Target, subunit IIB of a PTS mannose/fructose/sorbose transporter from Lactobacillales: MIQLVRIDDRLLHGQVAYSWKAELGYEAIVIVSNSAAEDNIRKAAIKMAKPDGVKLAIRNEEEAVALLKNSKLEALNVFVVVDSIQTADYVLRALDQKVKLNIGGIQKADNKEPLASFAYVTNDDKQMLRDLEADGFDIEFKLVPSDKPKKLTELDK

Starting minibinder, 63 residues: MSERYRGLSVEELYREAVRQLRRAGFSEREAREIIKLYVGPDPPEEEKKALLRRLIERAEREQ

The site centres on a target helix bearing Ile41, Ala44, Ala45, Met48 and Ala49, a largely nonpolar surface flanked by Arg10, Gly14, Gln15, Tyr18 and Asp52. The binder covers it with its second and third helices and adjoining loops. All structures and binding changes here are computational predictions, with none observed experimentally. Each variant is compared with the baseline, the best design up to that point.

## Variant 1

Glu33→Trp replaces a binder side chain resting on target Ile41, and Gly40→Asn alters a loop residue that grazes target Arg10. The pair is expected to reduce affinity. No reliable binding pose emerges, so the cause is unclear.

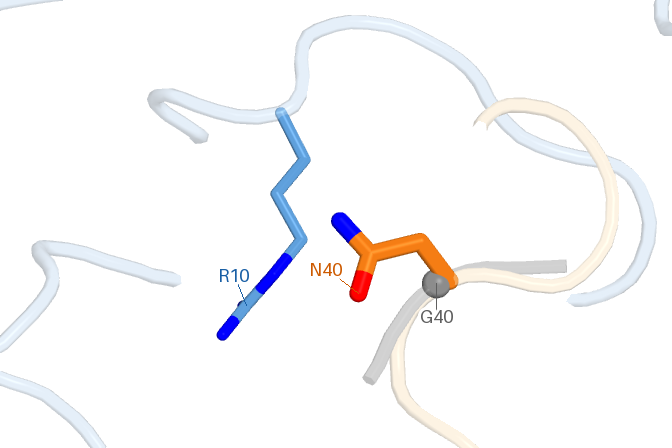
Gly40→Asn near target Arg10, with the old side chain in gray, the new in orange and the target in blue. These views use one predicted model apiece and draw its polar contacts as dashes; the text counts only contacts that most of the models share.

## Variant 2

Leu37→Phe and Tyr38→Trp enlarge neighbours on the binder's second helix. Leu37 lies against target Arg42 and Ala45; Tyr38 touches target Met48, Ala49 and Gly14, sharing a backbone hydrogen bond with the last. Lower affinity is expected, and the pose is uncertain. Larger rings may crowd this close approach.

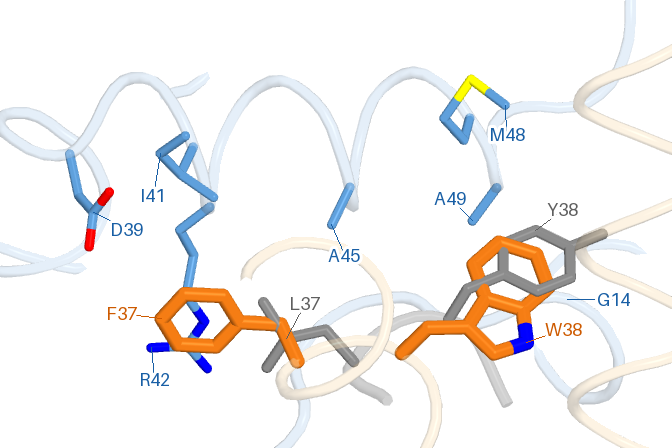
Tyr38→Trp and Leu37→Phe with target Gly14, Arg42, Ala45, Met48 and Ala49.

## Variant 3

Pro43→Phe changes a binder loop residue that has no consistent target contact. This swap is expected to reduce affinity. The complex cannot be modelled with confidence; perhaps the ring finds no seat with the surrounding residues as they stand.

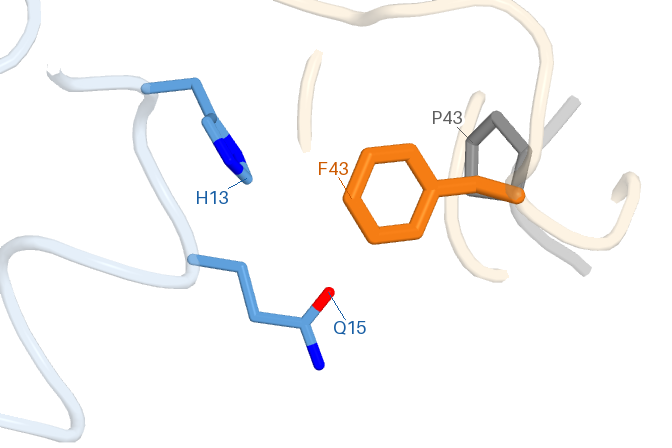
Pro43→Phe beside target His13 and Gln15.

## Variant 4

Ile34→Pro removes the side chain covering target Ala44 and Ala45, while Tyr38→Glu removes the ring on target Met48 and Ala49. A large drop in affinity is expected, with no dependable pose. Proline probably disrupts the binder's helix, and glutamate would bring charge onto a nonpolar surface.

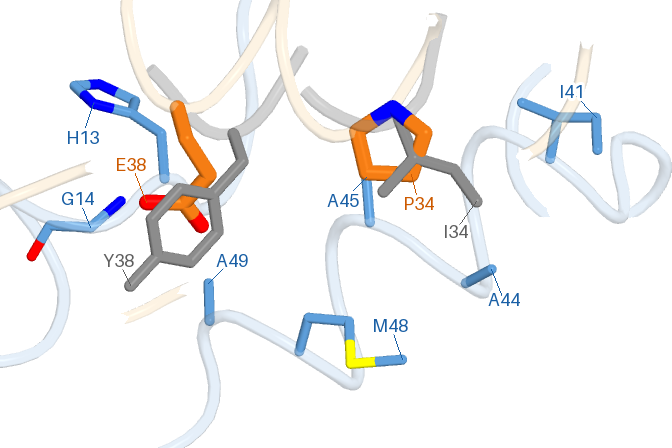
Tyr38→Glu and Ile34→Pro laid onto the baseline's pose, near target Gly14, Ala44, Ala45, Met48 and Ala49.

## Variant 5

Glu30→Gln neutralizes a binder residue touching target Ile41, and Ile34→Glu puts an acid in place of the contact with target Ala44 and Ala45. Together they are expected to reduce affinity sharply. The docking is unresolved, but burying a carboxylate against alanines would plausibly be costly.

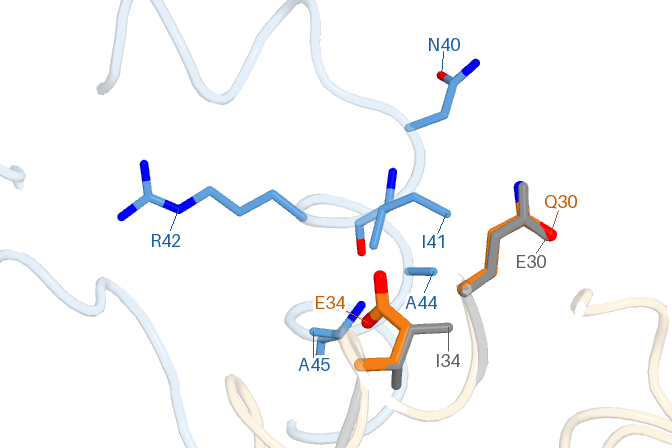
Ile34→Glu and Glu30→Gln overlaid on the baseline's pose, with target Ile41, Ala44 and Ala45.

## Variant 6

Glu30→Lys reverses the charge beside target Ile41, and Ile34→Val trims one carbon from the residue over target Ala44 and Ala45. Affinity is expected to fall, and the binder's placement is doubtful. Either the new charge or looser packing could be responsible.

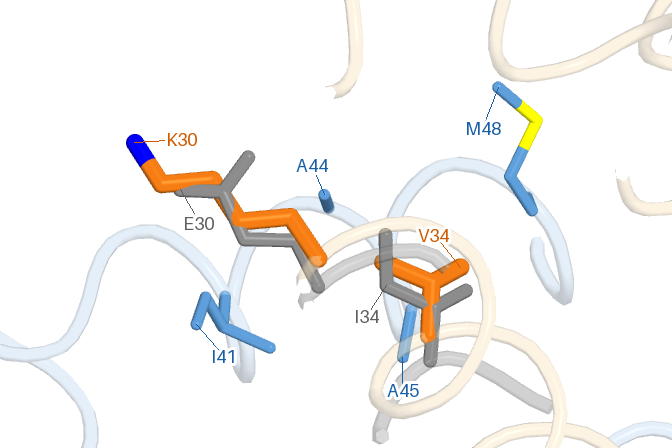
Ile34→Val and Glu30→Lys facing target Ile41, Ala44, Ala45 and Met48.

## Variant 7

This variant combines Leu37→Ser, Pro41→Tyr and Ala59→Phe. The old binder residues touch target Arg42 and Ala45, Arg10, and (faintly) Met48, respectively. The set is expected to reduce affinity greatly and yields no trustworthy pose. Serine likely leaves Ala45 poorly covered, though either added ring could also interfere.

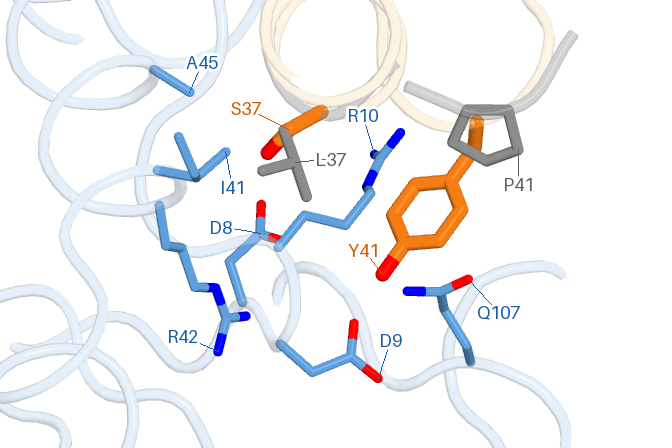
Pro41→Tyr and Leu37→Ser placed on the baseline's pose, near target Arg10, Arg42 and Ala45.

## Variant 8

Ile34→Thr makes the contact with target Ala44 and Ala45 more polar, and Arg58→Glu reverses a charge on the binder's third helix. Arg58 forms a salt bridge with target Asp52, rests on Met48 and hydrogen-bonds to the backbone of Lys47, Met48 and Lys50. Much lower affinity is expected, with the pose undetermined. Glutamate cannot donate those bonds and would probably repel Asp52.

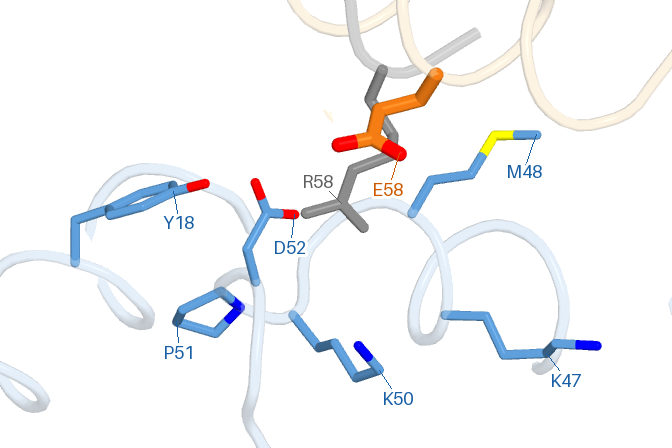
Arg58→Glu among target Lys47, Met48, Lys50 and Asp52.

## Variant 9

Ile34→Tyr, Tyr38→Leu and Leu55→Tyr rearrange the binder's cover over target Ala44, Ala45, Met48 and Ala49. The three are expected to reduce affinity substantially. No clear pose remains, although the two new tyrosines may be too bulky for the space.

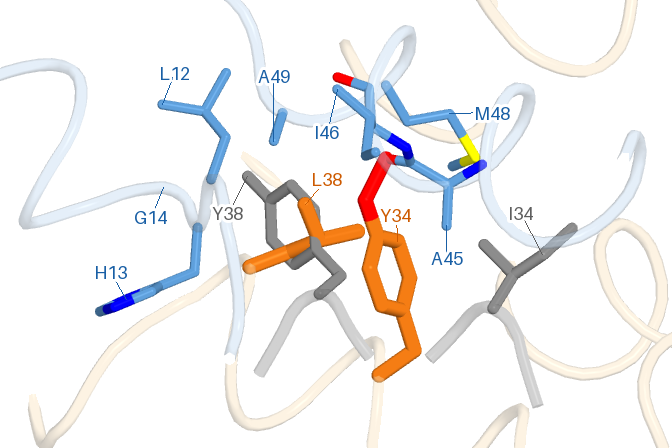
Tyr38→Leu and Ile34→Tyr against target Gly14, Ala45, Met48 and Ala49.

## Variant 10

Leu37→Gly strips the side chain from target Arg42 and Ala45, and Leu51→Ala shortens the one on target Gly14 and Gln15. A steep loss of affinity is expected, and the model cannot settle on a complex. Both swaps remove nonpolar surface, and glycine may also loosen the helix.

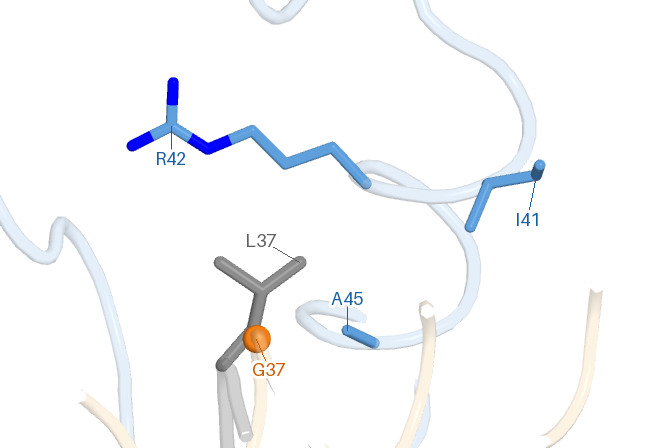
Leu37→Gly opposite target Ile41, Arg42 and Ala45.

## Variant 11

Phe26→Tyr adds a hydroxyl to the binder loop residue on target Ala44. Arg58→Lys retains the positive charge facing target Asp52 and the nearby backbone. This pair is expected to enhance affinity and becomes the baseline.

Tyr26 reaches target Ile41 as well as Ala44. Lys58 keeps the salt bridge and Met48 contact, but of the backbone bonds only that to Lys50. Elsewhere, binder Ile34 gains target Ile41, and the backbones of binder Val39 and Pro41 hydrogen-bond to target Gln15. Binder Glu47 and Leu51 stop packing on Gln15, and Tyr38 on Gly14. The benefit may come from this resettling and cannot be assigned to either swap.

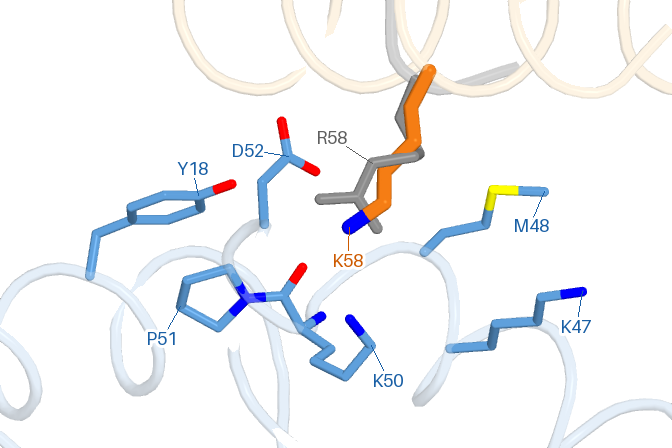
Arg58→Lys with target Lys47, Met48, Lys50 and Asp52.

## Variant 12

Glu30→Leu, Gly40→Ser and Arg54→Tyr change binder residues that respectively touch target Ile41, brush His13 and Gln15, and lie on Tyr18. They are expected to reduce affinity markedly. With no credible pose, contacts cannot say which swap is responsible.

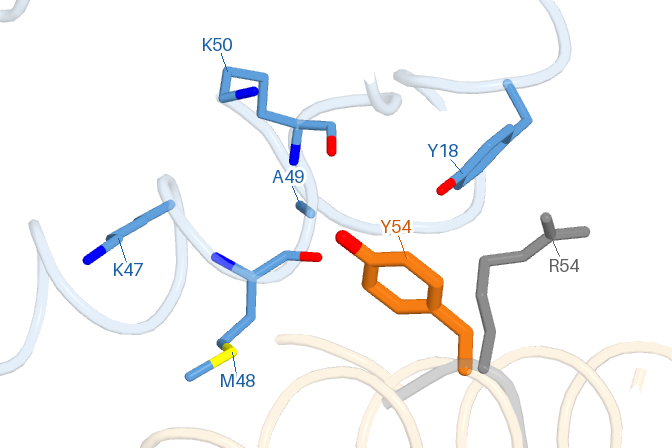
Arg54→Tyr superimposed on the baseline's pose, near target Tyr18 and Met48.

## Variant 13

Ile34→Trp enlarges the residue on target Ile41, Ala44 and Ala45. It comes with Gly40→His, at the edge of target His13 and Gln15, and Leu55→Met, on target Met48. Affinity is expected to drop considerably, and the binding geometry is unreliable. Tryptophan may not fit between the two helices.

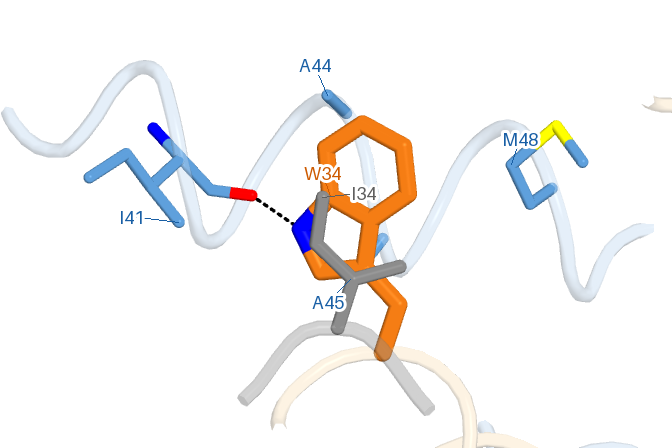
Ile34→Trp over target Ile41, Ala44, Ala45 and Met48.

## Variant 14

Pro43→Asp, Arg54→Val and Glu62→Asp replace binder residues that now touch target Gln15, rest on Tyr18 and form a salt bridge with Lys47, respectively. The expected reduction in affinity is large, and no firm pose is found. The shorter side chains at 54 and 62 may fall short of their partners.

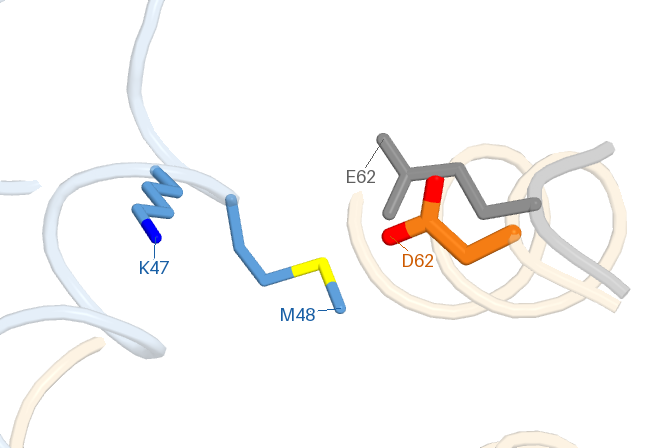
Glu62→Asp near target Lys47 and Met48.

## Variant 15

Tyr38→Val shrinks the residue on target Met48 and Ala49. In the following binder loop, Gly40→Ser changes a residue skimming target His13 and Gln15, and Pro43→Phe one lying on Gln15. The combination is expected to enhance affinity and is carried forward.

Val38 keeps the backbone bond to target Gly14 and sits on Ala45 and Ala49, while binder Leu21 picks up Met48. Ser40 touches target His13 and hydrogen-bonds to Arg10 and, through backbone, to Gln15. Phe43 spans target His13, Gln15 and Val144. Binder Lys36 gains a backbone bond to target Arg10 and Leu51 regains Gln15, while Ile34 loses Ile41 and Ala44, and Val39 its Gln15 bond.

Phe43 fared poorly alone, as did Ser40 in other company. The smaller residue at 38 may let the loop settle where both are useful, though no variant isolates this.

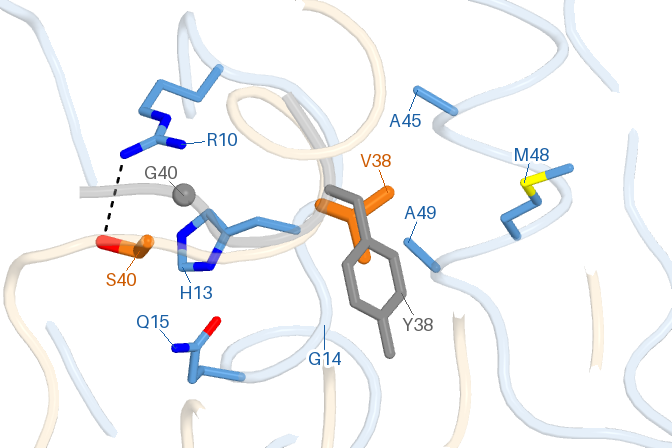
Tyr38→Val and Gly40→Ser with target Arg10, His13, Gly14, Gln15, Ala45 and Ala49.

## Variant 16

Leu51→Val shortens a third-helix residue now touching target Gly14, Gln15 and Tyr18. Higher affinity is expected, making this the baseline. Val51 keeps Gly14 and Gln15 but leaves Tyr18, and binder Ser40 loses its bond to target Arg10. These losses do not explain the gain; valine may simply fit the space more comfortably.

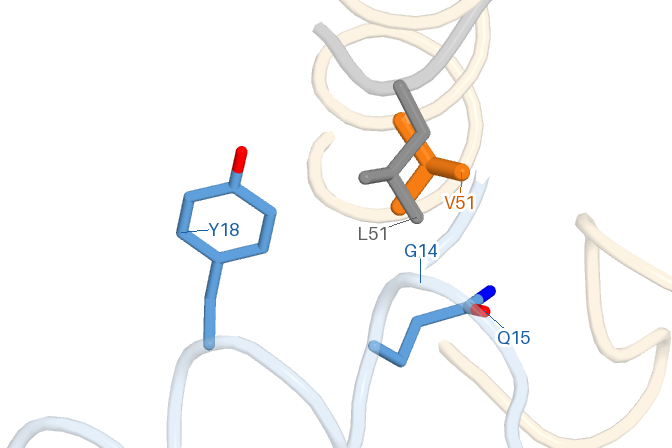
Leu51→Val beside target Gly14, Gln15 and Tyr18.

## Variant 17

Glu33→Leu removes the charge from a binder residue on target Ile41. Affinity is expected to stay about the same, so the baseline keeps Glu33. Leucine makes the same contact, suggesting that the carbon chain of either residue suffices.

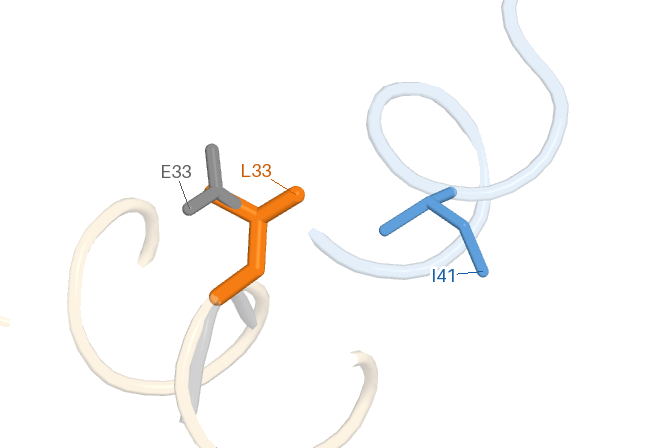
Glu33→Leu against target Ile41.

## The resulting design

The best design is variant 16: MSERYRGLSVEELYREAVRQLRRAGYSEREAREIIKLVVSPDFPEEEKKAVLRRLIEKAEREQ

It carries Phe26→Tyr, Tyr38→Val, Gly40→Ser, Pro43→Phe, Leu51→Val and Arg58→Lys. Its interface is confidently modelled, and its expected affinity is far above that of the starting design.

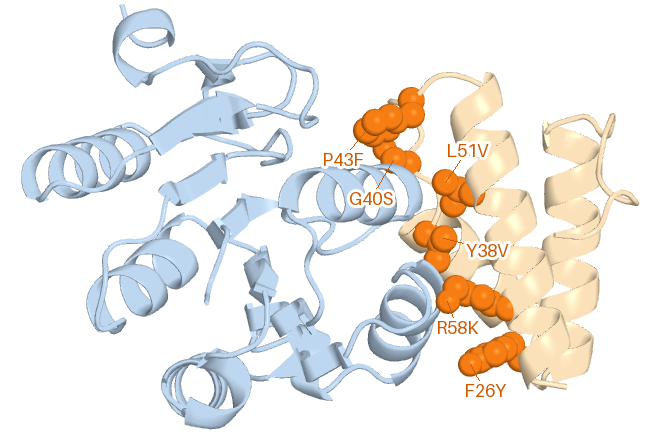
The final complex, with the target in pale blue, the binder in pale orange and side chains that differ from the start as orange spheres.

## What this target wants

The predictions favor modest aliphatic side chains over the target's Ala45 and Ala49, supplied by binder Ile34, Leu37 and Val38, with a backbone bond from position 38 to target Gly14. Binder Leu21, Tyr26 and Leu55 surround target Met48, and Tyr26 also covers Ile41 and Ala44. Position 33 accepts glutamate or leucine.

On one flank, they favor positive charge near target Asp52, from binder Lys58 and Arg61, with Arg54 retained on target Tyr18. On the other, they favor a compact Val51 on target Gly14 and Gln15, and Ser40 and Phe43 introduced together with Val38. In the final model, Phe43 reaches target His13, Gln15, Val16, Leu143 and Val144.

The predictions argue against proline, polar residues or large rings at binder position 34, tiny or aromatic residues at 37, tryptophan or an acid at 38, and an acid at 58. These warnings all come from combined swaps, so they apply less surely to any single residue.